User: The target is a DUF2513 domain-containing protein from Negativicutes: MKLDYDLIRDLLIKTEEMTDGVSGYVFNNYCLSFKDVERIKLRYHLKYLYNIGFIESLSKCNSTNIERLVIIDITPAGREYLDNIRNISVWNKTKSIIYKFGSPVTVSMVSNIAASLVKHSLGLG

The starting binder is a nanobody: QVQLQESGGGLVQAGGSLRLSCAASGRTSSIYRYGWFRQAPGKEREFVATVKWSDGRTVYADFVKGRFTLSRDNAKNMVYLQMNSLKPEDTAVYYCGAVRKREGGGGKLEVDYWGQGTQVTVSS

The predicted pose of the binder on its target:
Amino acid sequence: MKLDYDLIRDLLIKTEEMTDGVSGYVFNNYCLSFKDVERIKLRYHLKYLYNIGFIESLSKCNSTNIERLVIIDITPAGREYLDNIRNISVWNKTKSIIYKFGSPVTVSMVSNIAASLVKHSLGLG
Amino acid sequence: QVQLQESGGGLVQAGGSLRLSCAASGRTSSIYRYGWFRQAPGKEREFVATVKWSDGRTVYADFVKGRFTLSRDNAKNMVYLQMNSLKPEDTAVYYCGAVRKREGGGGKLEVDYWGQGTQVTVSS
Repeated sequence: MKLDYDLIRDLLIKTEEMTDGVSGYVFNNYCLSFKDVERIKLRYHLKYLYNIGFIESLSKCNSTNIERLVIIDITPAGREYLDNIRNISVWNKTKSIIYKFGSPVTVSMVSNIAASLVKHSLGLG
Repeated sequence: QVQLQESGGGLVQAGGSLRLSCAASGRTSSIYRYGWFRQAPGKEREFVATVKWSDGRTVYADFVKGRFTLSRDNAKNMVYLQMNSLKPEDTAVYYCGAVRKREGGGGKLEVDYWGQGTQVTVSS
């Protein structure tokens, strides 16, 4: 499945929002919060996020069952990525640049493009 | 090696309260998080609450909804679960679990050490 970077951004925002207080979420409860997104697509992207270390999660001994995954927090790496793309104007420009290339990009490249746009807007070079 | 010993379980009427304790011993300086889990007969073990040992930050399962409070005594290596407004559906064996520190800092965490469990029975 191709990565949906809009969904990745939305999931990181939701994770930060949900874990900024007191509640952790089992995957099934998280699915209910994203009811317009197909379960298979949501599962794929959450698995991707914990595999690249953007979210912290806790599982039982049998960790292959993602429906039992407890999403605890956004990681420092996930927060850094999110902070670079959080602003919607920066995000829309970042997407425009990526789609113009027509080539696959990594989360690192997405983050670097967004950071450059913020830096330029602030006059930092 | 880390050993975990739960206590404080028992029989209580619905609406009542119990306080569970988990005593940790051994190489406890290697522990990143402690947590509480529960398992009802015929069901899978499920997450209840966790605490990050370094800063005391707690996370609860959604079904807890403020009824349970996780606390710690850092000096004694004790983790507590105060359970209030107990319901018959809270009947389960409650387990203390511990997660070791890992390089890399993120991603999927698994419980490395389990206690033997303590029975909580809530009568209607």

How does it sit?

Advisor: Every structure and outcome here is computed, not measured. Numbering runs sequentially along each chain, without an antibody scheme. In the binder's CDR3 loop, Gly107 and Leu109 pair backbones with the target strand at Ser57 and Ser59, while Lys108 rests against target Tyr50. From CDR1, Tyr32 and Arg33 engage target Glu56. Framework residues cover target Leu58 and Lys60, and CDR2 reaches target Ile72 and Asp73.

User: Does mutating binder Tyr32 to Phe, Arg57 to Lys, Thr58 to Pro and Gly107 to Met give better affinity?

Advisor: No, predicted affinity is poorer, and no reliable pose emerges. Phe lacks the hydroxyl for bonding to target Glu56, and Met may crowd the strand pairing, but neither effect is isolated. The start remains the incumbent, the best design so far.

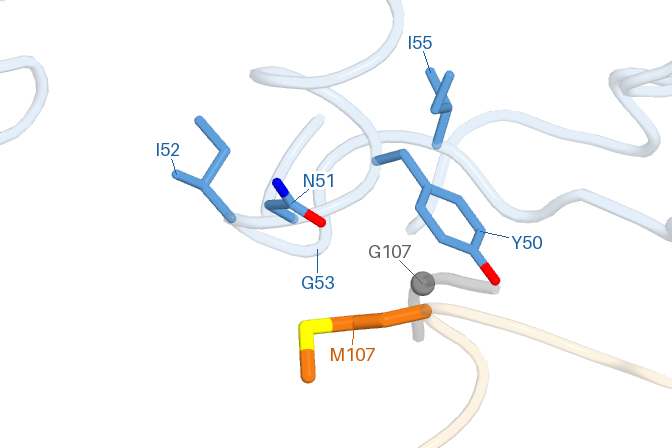
Gly107 to Met near target Tyr50, Asn51 and Ile55, with the old side chain gray, the new one orange and the target blue. Throughout, dashed lines are the polar contacts of just the one model drawn; the text follows the consensus of the predictions, so the two can differ.

User: Is Gly105 to Gln an improvement or a regression?

Advisor: A predicted improvement, making it the incumbent. Neither residue at this CDR3 position holds a lasting contact with the target, so contacts don't explain the gain.

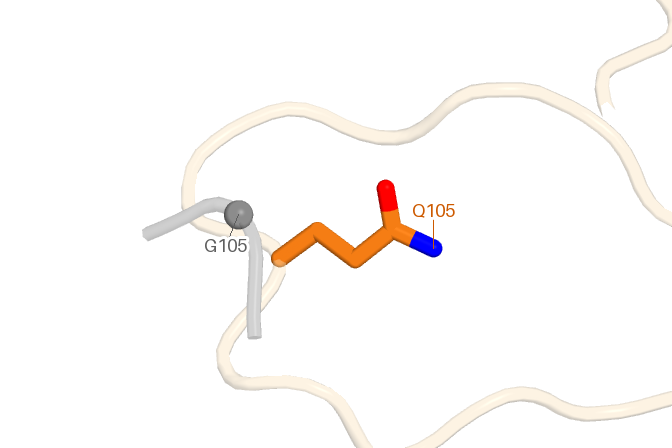
Gly105 to Gln, with no target residue close enough to draw.

User: How do Arg33 to Tyr, Thr50 to Leu and Glu110 to Tyr look for binding?

Advisor: Promising: predicted binding improves, and all are kept. Tyr33 trades salt bridges with target Glu56 and Asp73 for a hydrogen bond and packing with Glu56, still touching Ile72. In CDR2, Leu50 covers target Leu58 as well as Ile72, while in CDR3, Tyr110 adds target Cys61 to its Asn62 contact. Broader nonpolar packing plausibly outweighs the contacts lost at binder Phe47, Arg57 and Val59.

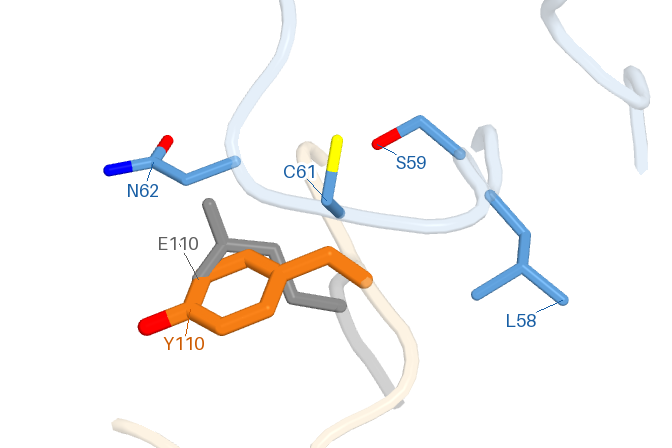
Glu110 to Tyr beside target Cys61 and Asn62.

User: Do binder Tyr32 to Val, Leu50 to Tyr and Lys108 to Met beat the incumbent's affinity?

Advisor: No, predicted affinity is far poorer. Met108 extends beyond target Tyr50 to Leu58, Ser59 and Leu69, and the binder's new Tyr50 keeps the leucine's partners. But Val32 lets go of target Glu56, which binder Lys52 picks up, and the pose shifts, detaching binder Glu44 and Arg45 from target Lys60. Those losses may outweigh the added packing.

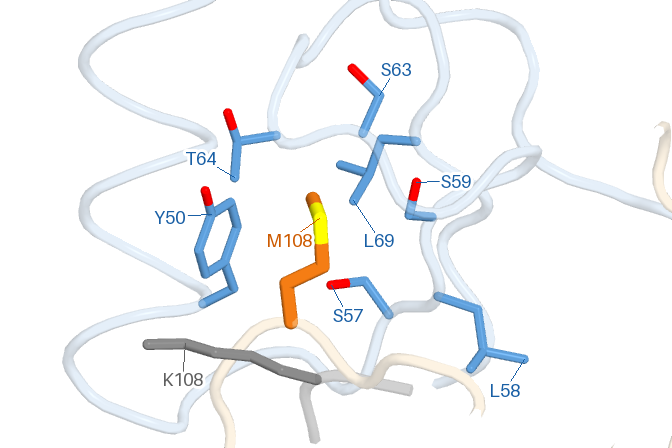
Lys108 to Met among target Tyr50, Leu58, Ser59 and Leu69.

User: Is Gly106 to Ser a step forward or back?

Advisor: Neither; it is predicted to perform on par, so the incumbent stays. Like glycine, serine only grazes target Gly53 and Ile55, gaining no hydrogen bond.

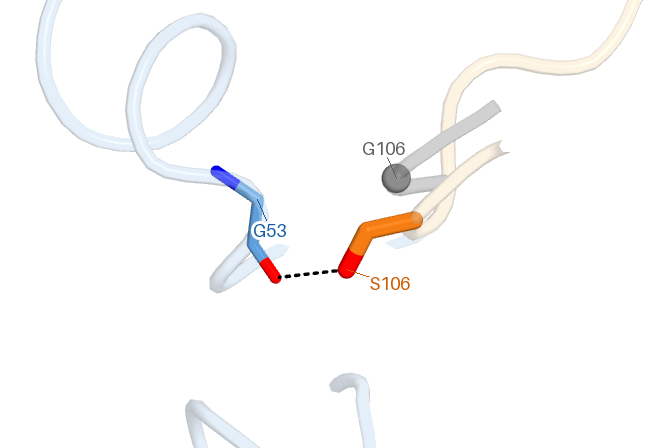
Gly106 to Ser near target Gly53.

User: How do Val59 to Gly, Gly107 to Leu and Tyr110 to Leu look?

Advisor: Very poor; predicted binding deteriorates sharply, leaving the pose uncertain. Gly59 removes a side chain near target Ile72, Leu110 replaces the ring lying on target Cys61 and Asn62, and Leu107 adds bulk where the backbones meet. Any could contribute.

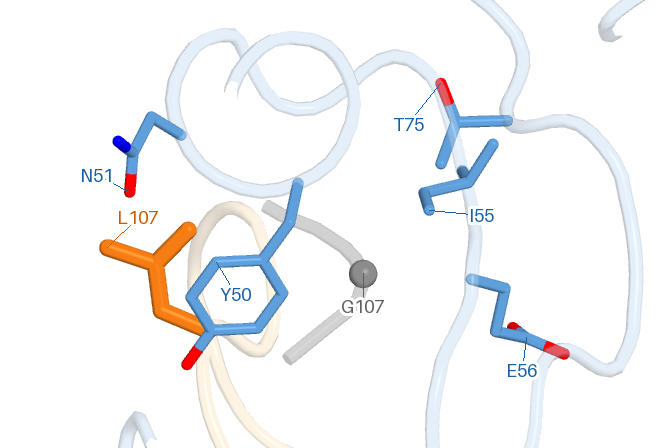
Gly107 to Leu, overlaid on the incumbent's pose, near target Tyr50, Asn51 and Ile55.

User: Does Lys108 to Phe raise affinity?

Advisor: No, predicted affinity is far poorer. Lysine lies against target Tyr50, where an aromatic ring might seem suitable, yet this mutant has no dependable pose to explain the drop.

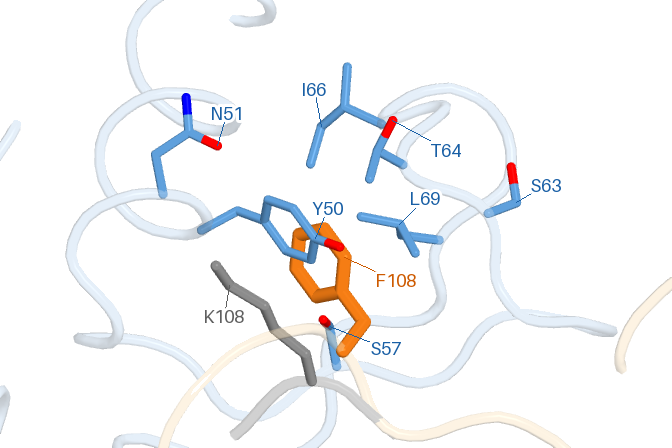
Lys108 to Phe, overlaid on the incumbent's pose, near target Tyr50 and Leu69.

User: Are Gly106 to Ile, Gly107 to Leu, Leu109 to Asp and Tyr110 to Glu an improvement or a regression?

Advisor: A large predicted regression, with no trustworthy placement. Leu109 packs against target Glu56 and Leu58, so Asp would put negative charge beside an acid and a hydrophobic side chain. The loop also loses flexible glycines and the Tyr110 ring, so the cause may be shared.

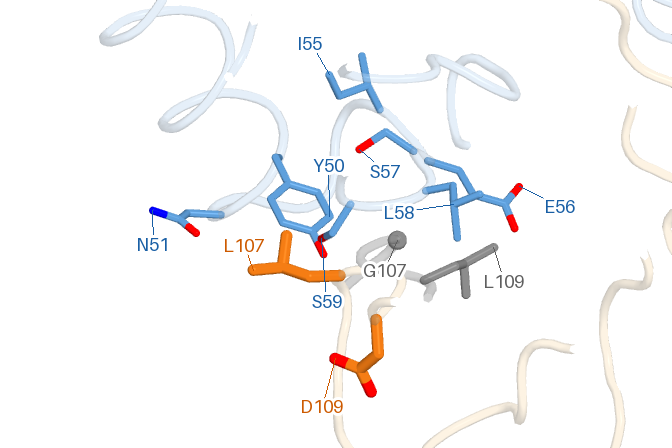
Leu109 to Asp and Gly107 to Leu along target Glu56, Ser57 and Leu58.

User: What about Gly106 to Ser, Gly107 to Lys and Leu109 to Thr?

Advisor: Predicted binding deteriorates badly, and the pose is unresolved. Ser106 alone is neutral, so suspicion falls on Lys107 crowding the pairing with target Ser57, or the smaller, polar Thr109 covering target Leu58 poorly.

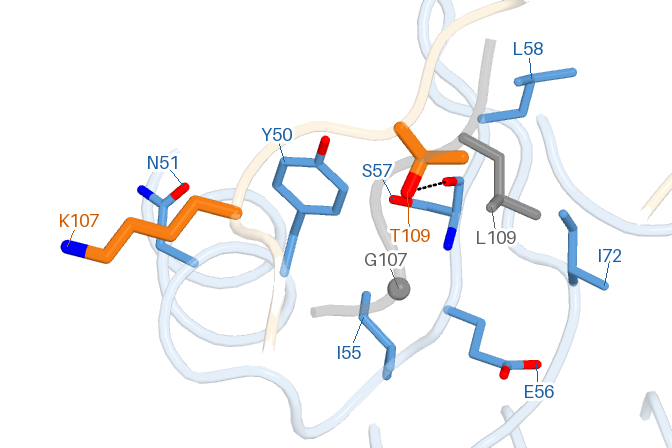
Leu109 to Thr and Gly107 to Lys near target Glu56, Ser57 and Leu58.

User: Do Tyr33 to Ile, Leu50 to Arg and Thr58 to Arg give better affinity?

Advisor: No, far poorer in the prediction, with no convincing pose. Ile33 cannot hydrogen-bond to target Glu56 as tyrosine does, and Arg50 would bring charge onto the target's nonpolar Leu58 and Ile72. Binder Thr58 has only marginal contacts to lose.

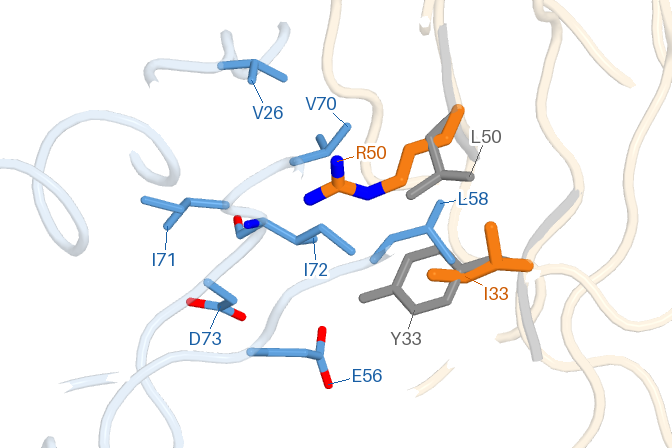
Leu50 to Arg and Tyr33 to Ile, overlaid on the incumbent's pose, near target Glu56, Leu58 and Ile72.

User: Do Leu50 to Phe, Val99 to Ile, Gly107 to Ala and Val111 to Ala help or hurt?

Advisor: They are predicted to hurt greatly, and the placement is unclear. Binder residues 50, 99 and 111 all border target Leu58, so resizing them may spoil that fit. Ala107 also alters a strand-pairing position.

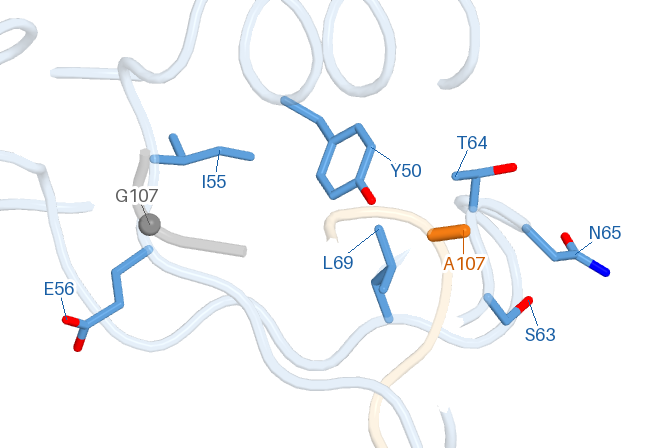
Gly107 to Ala, overlaid on the incumbent's pose, near target Tyr50, Ile55 and Glu56.

User: How do Arg57 to Lys, Gly106 to Arg, Gly107 to Ser and Tyr110 to Lys look?

Advisor: Poor; predicted binding deteriorates. Lys57 gains a salt bridge with target Asp73, Arg106 merely brushes target Glu56, and Ser107 preserves the pairing with target Ser57. However, Lys110 gives up the ring's packing on target Cys61 and Asn62, and framework contacts with target Lys60 loosen, which may explain the decline.

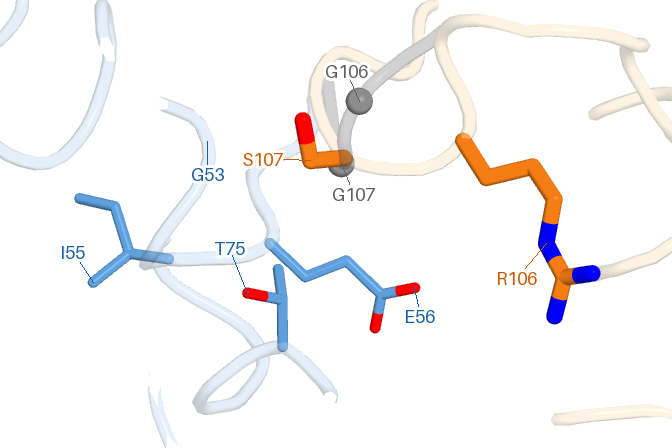
Gly107 to Ser and Gly106 to Arg near target Gly53, Ile55 and Glu56.

User: Is affinity better with Tyr32 to Phe, Lys108 to Asp, Leu109 to Val and Tyr110 to Arg?

Advisor: No, it is predicted to be far poorer, without a credible pose. Phe32 forfeits the hydrogen bond to target Glu56, while the shorter Asp108 and Val109 probably cover target Tyr50 and Leu58 less well. The Tyr110 ring goes too.

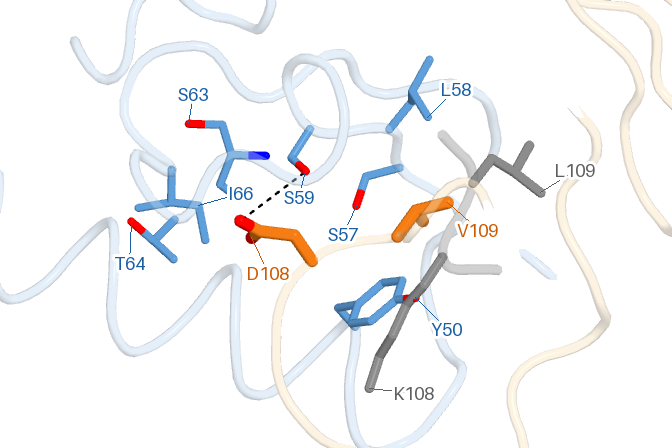
Leu109 to Val and Lys108 to Asp near target Tyr50, Ser57 and Leu58.

User: Do Tyr33 to Glu, Thr58 to Asp and Gly106 to Ser improve on the incumbent or fall behind?

Advisor: They fall far behind in predicted binding, with the pose in doubt. Glu33 would face target Glu56, replacing a hydrogen bond with likely repulsion, though Asp58 in the binder's CDR2 could also matter.

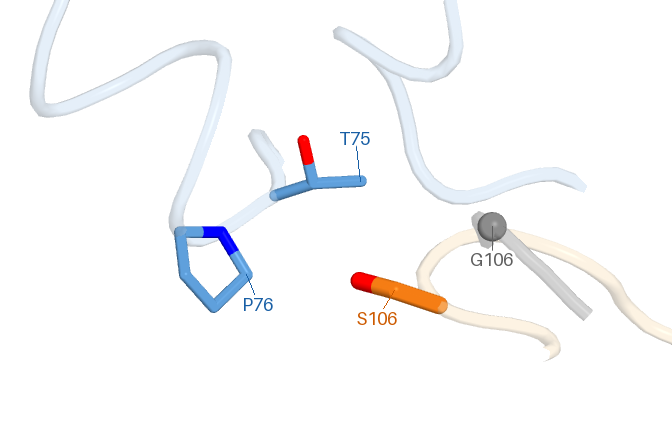
Gly106 to Ser, overlaid on the incumbent's pose, near target Thr75 and Pro76.

User: How do Tyr32 to Lys, Val59 to Leu, Gly106 to Ser and Lys108 to Phe look?

Advisor: Very promising: predicted binding improves greatly, giving a new incumbent. Lys32 turns the hydrogen bond with target Glu56 into a salt bridge. Leu59 packs against target Gly24 and Ile72, which valine only skims. Ser106 and Gly107 now hydrogen-bond to the backbone of target Tyr50, and Phe108 reaches beyond that tyrosine to target Ser59 and Leu69. Alone, Ser106 is neutral and Phe108 harmful, so their value apparently depends on context, and no single mutation earns the credit.

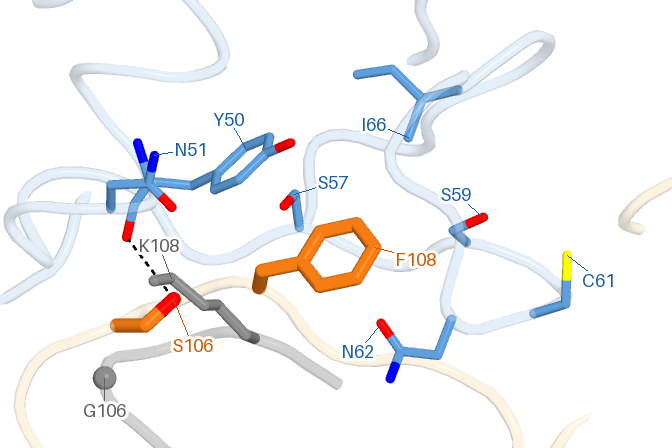
Lys108 to Phe and Gly106 to Ser near target Tyr50, Asn51 and Ser59.

User: Which design is best overall?

Advisor: This mutant, which has a confident modelled interface and far better predicted binding than the start: QVQLQESGGGLVQAGGSLRLSCAASGRTSSIKYYGWFRQAPGKEREFVALVKWSDGRTLYADFVKGRFTLSRDNAKNMVYLQMNSLKPEDTAVYYCGAVRKREGQSGFLYVDYWGQGTQVTVSS

It carries Lys32, Tyr33, Leu50, Leu59, Gln105, Ser106, Phe108 and Tyr110, with Gln105 now touching target Ile52.

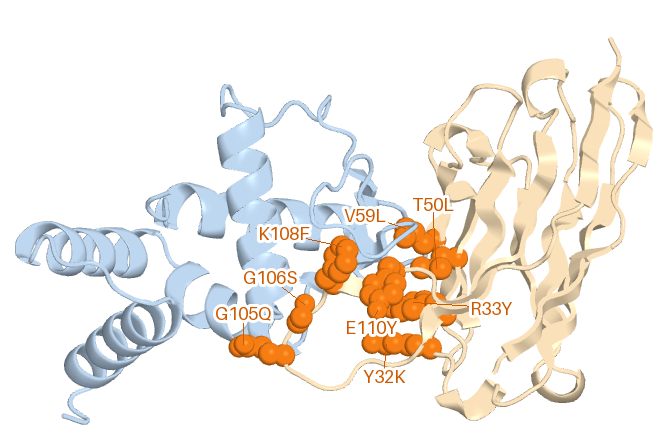
The whole final complex, target pale blue and binder pale orange, with side chains changed from the start as orange spheres.

User: What does this target want from a binder?

Advisor: The predictions favor a CDR3 paired with the target strand at Ser57 and Ser59, using binder Gly107, Leu109 and Val111. Target Glu56 suits positive or hydrogen-bonding partners, as binder Lys32 and Tyr33 provide. Target Leu58 and Ile72 suit nonpolar cover from leucines at binder positions 50, 59 and 109, and target Cys61 and Asn62 suit the ring of Tyr110. Target Lys60 is held by the framework, including the acidic Glu44. Phe108 fits against target Tyr50, but is favored only alongside its companion mutations.

The predictions disfavor bulk at binder position 107, smaller or polar residues at 109, charge at 50 and acids facing target Glu56, though these warnings all come from combined mutations.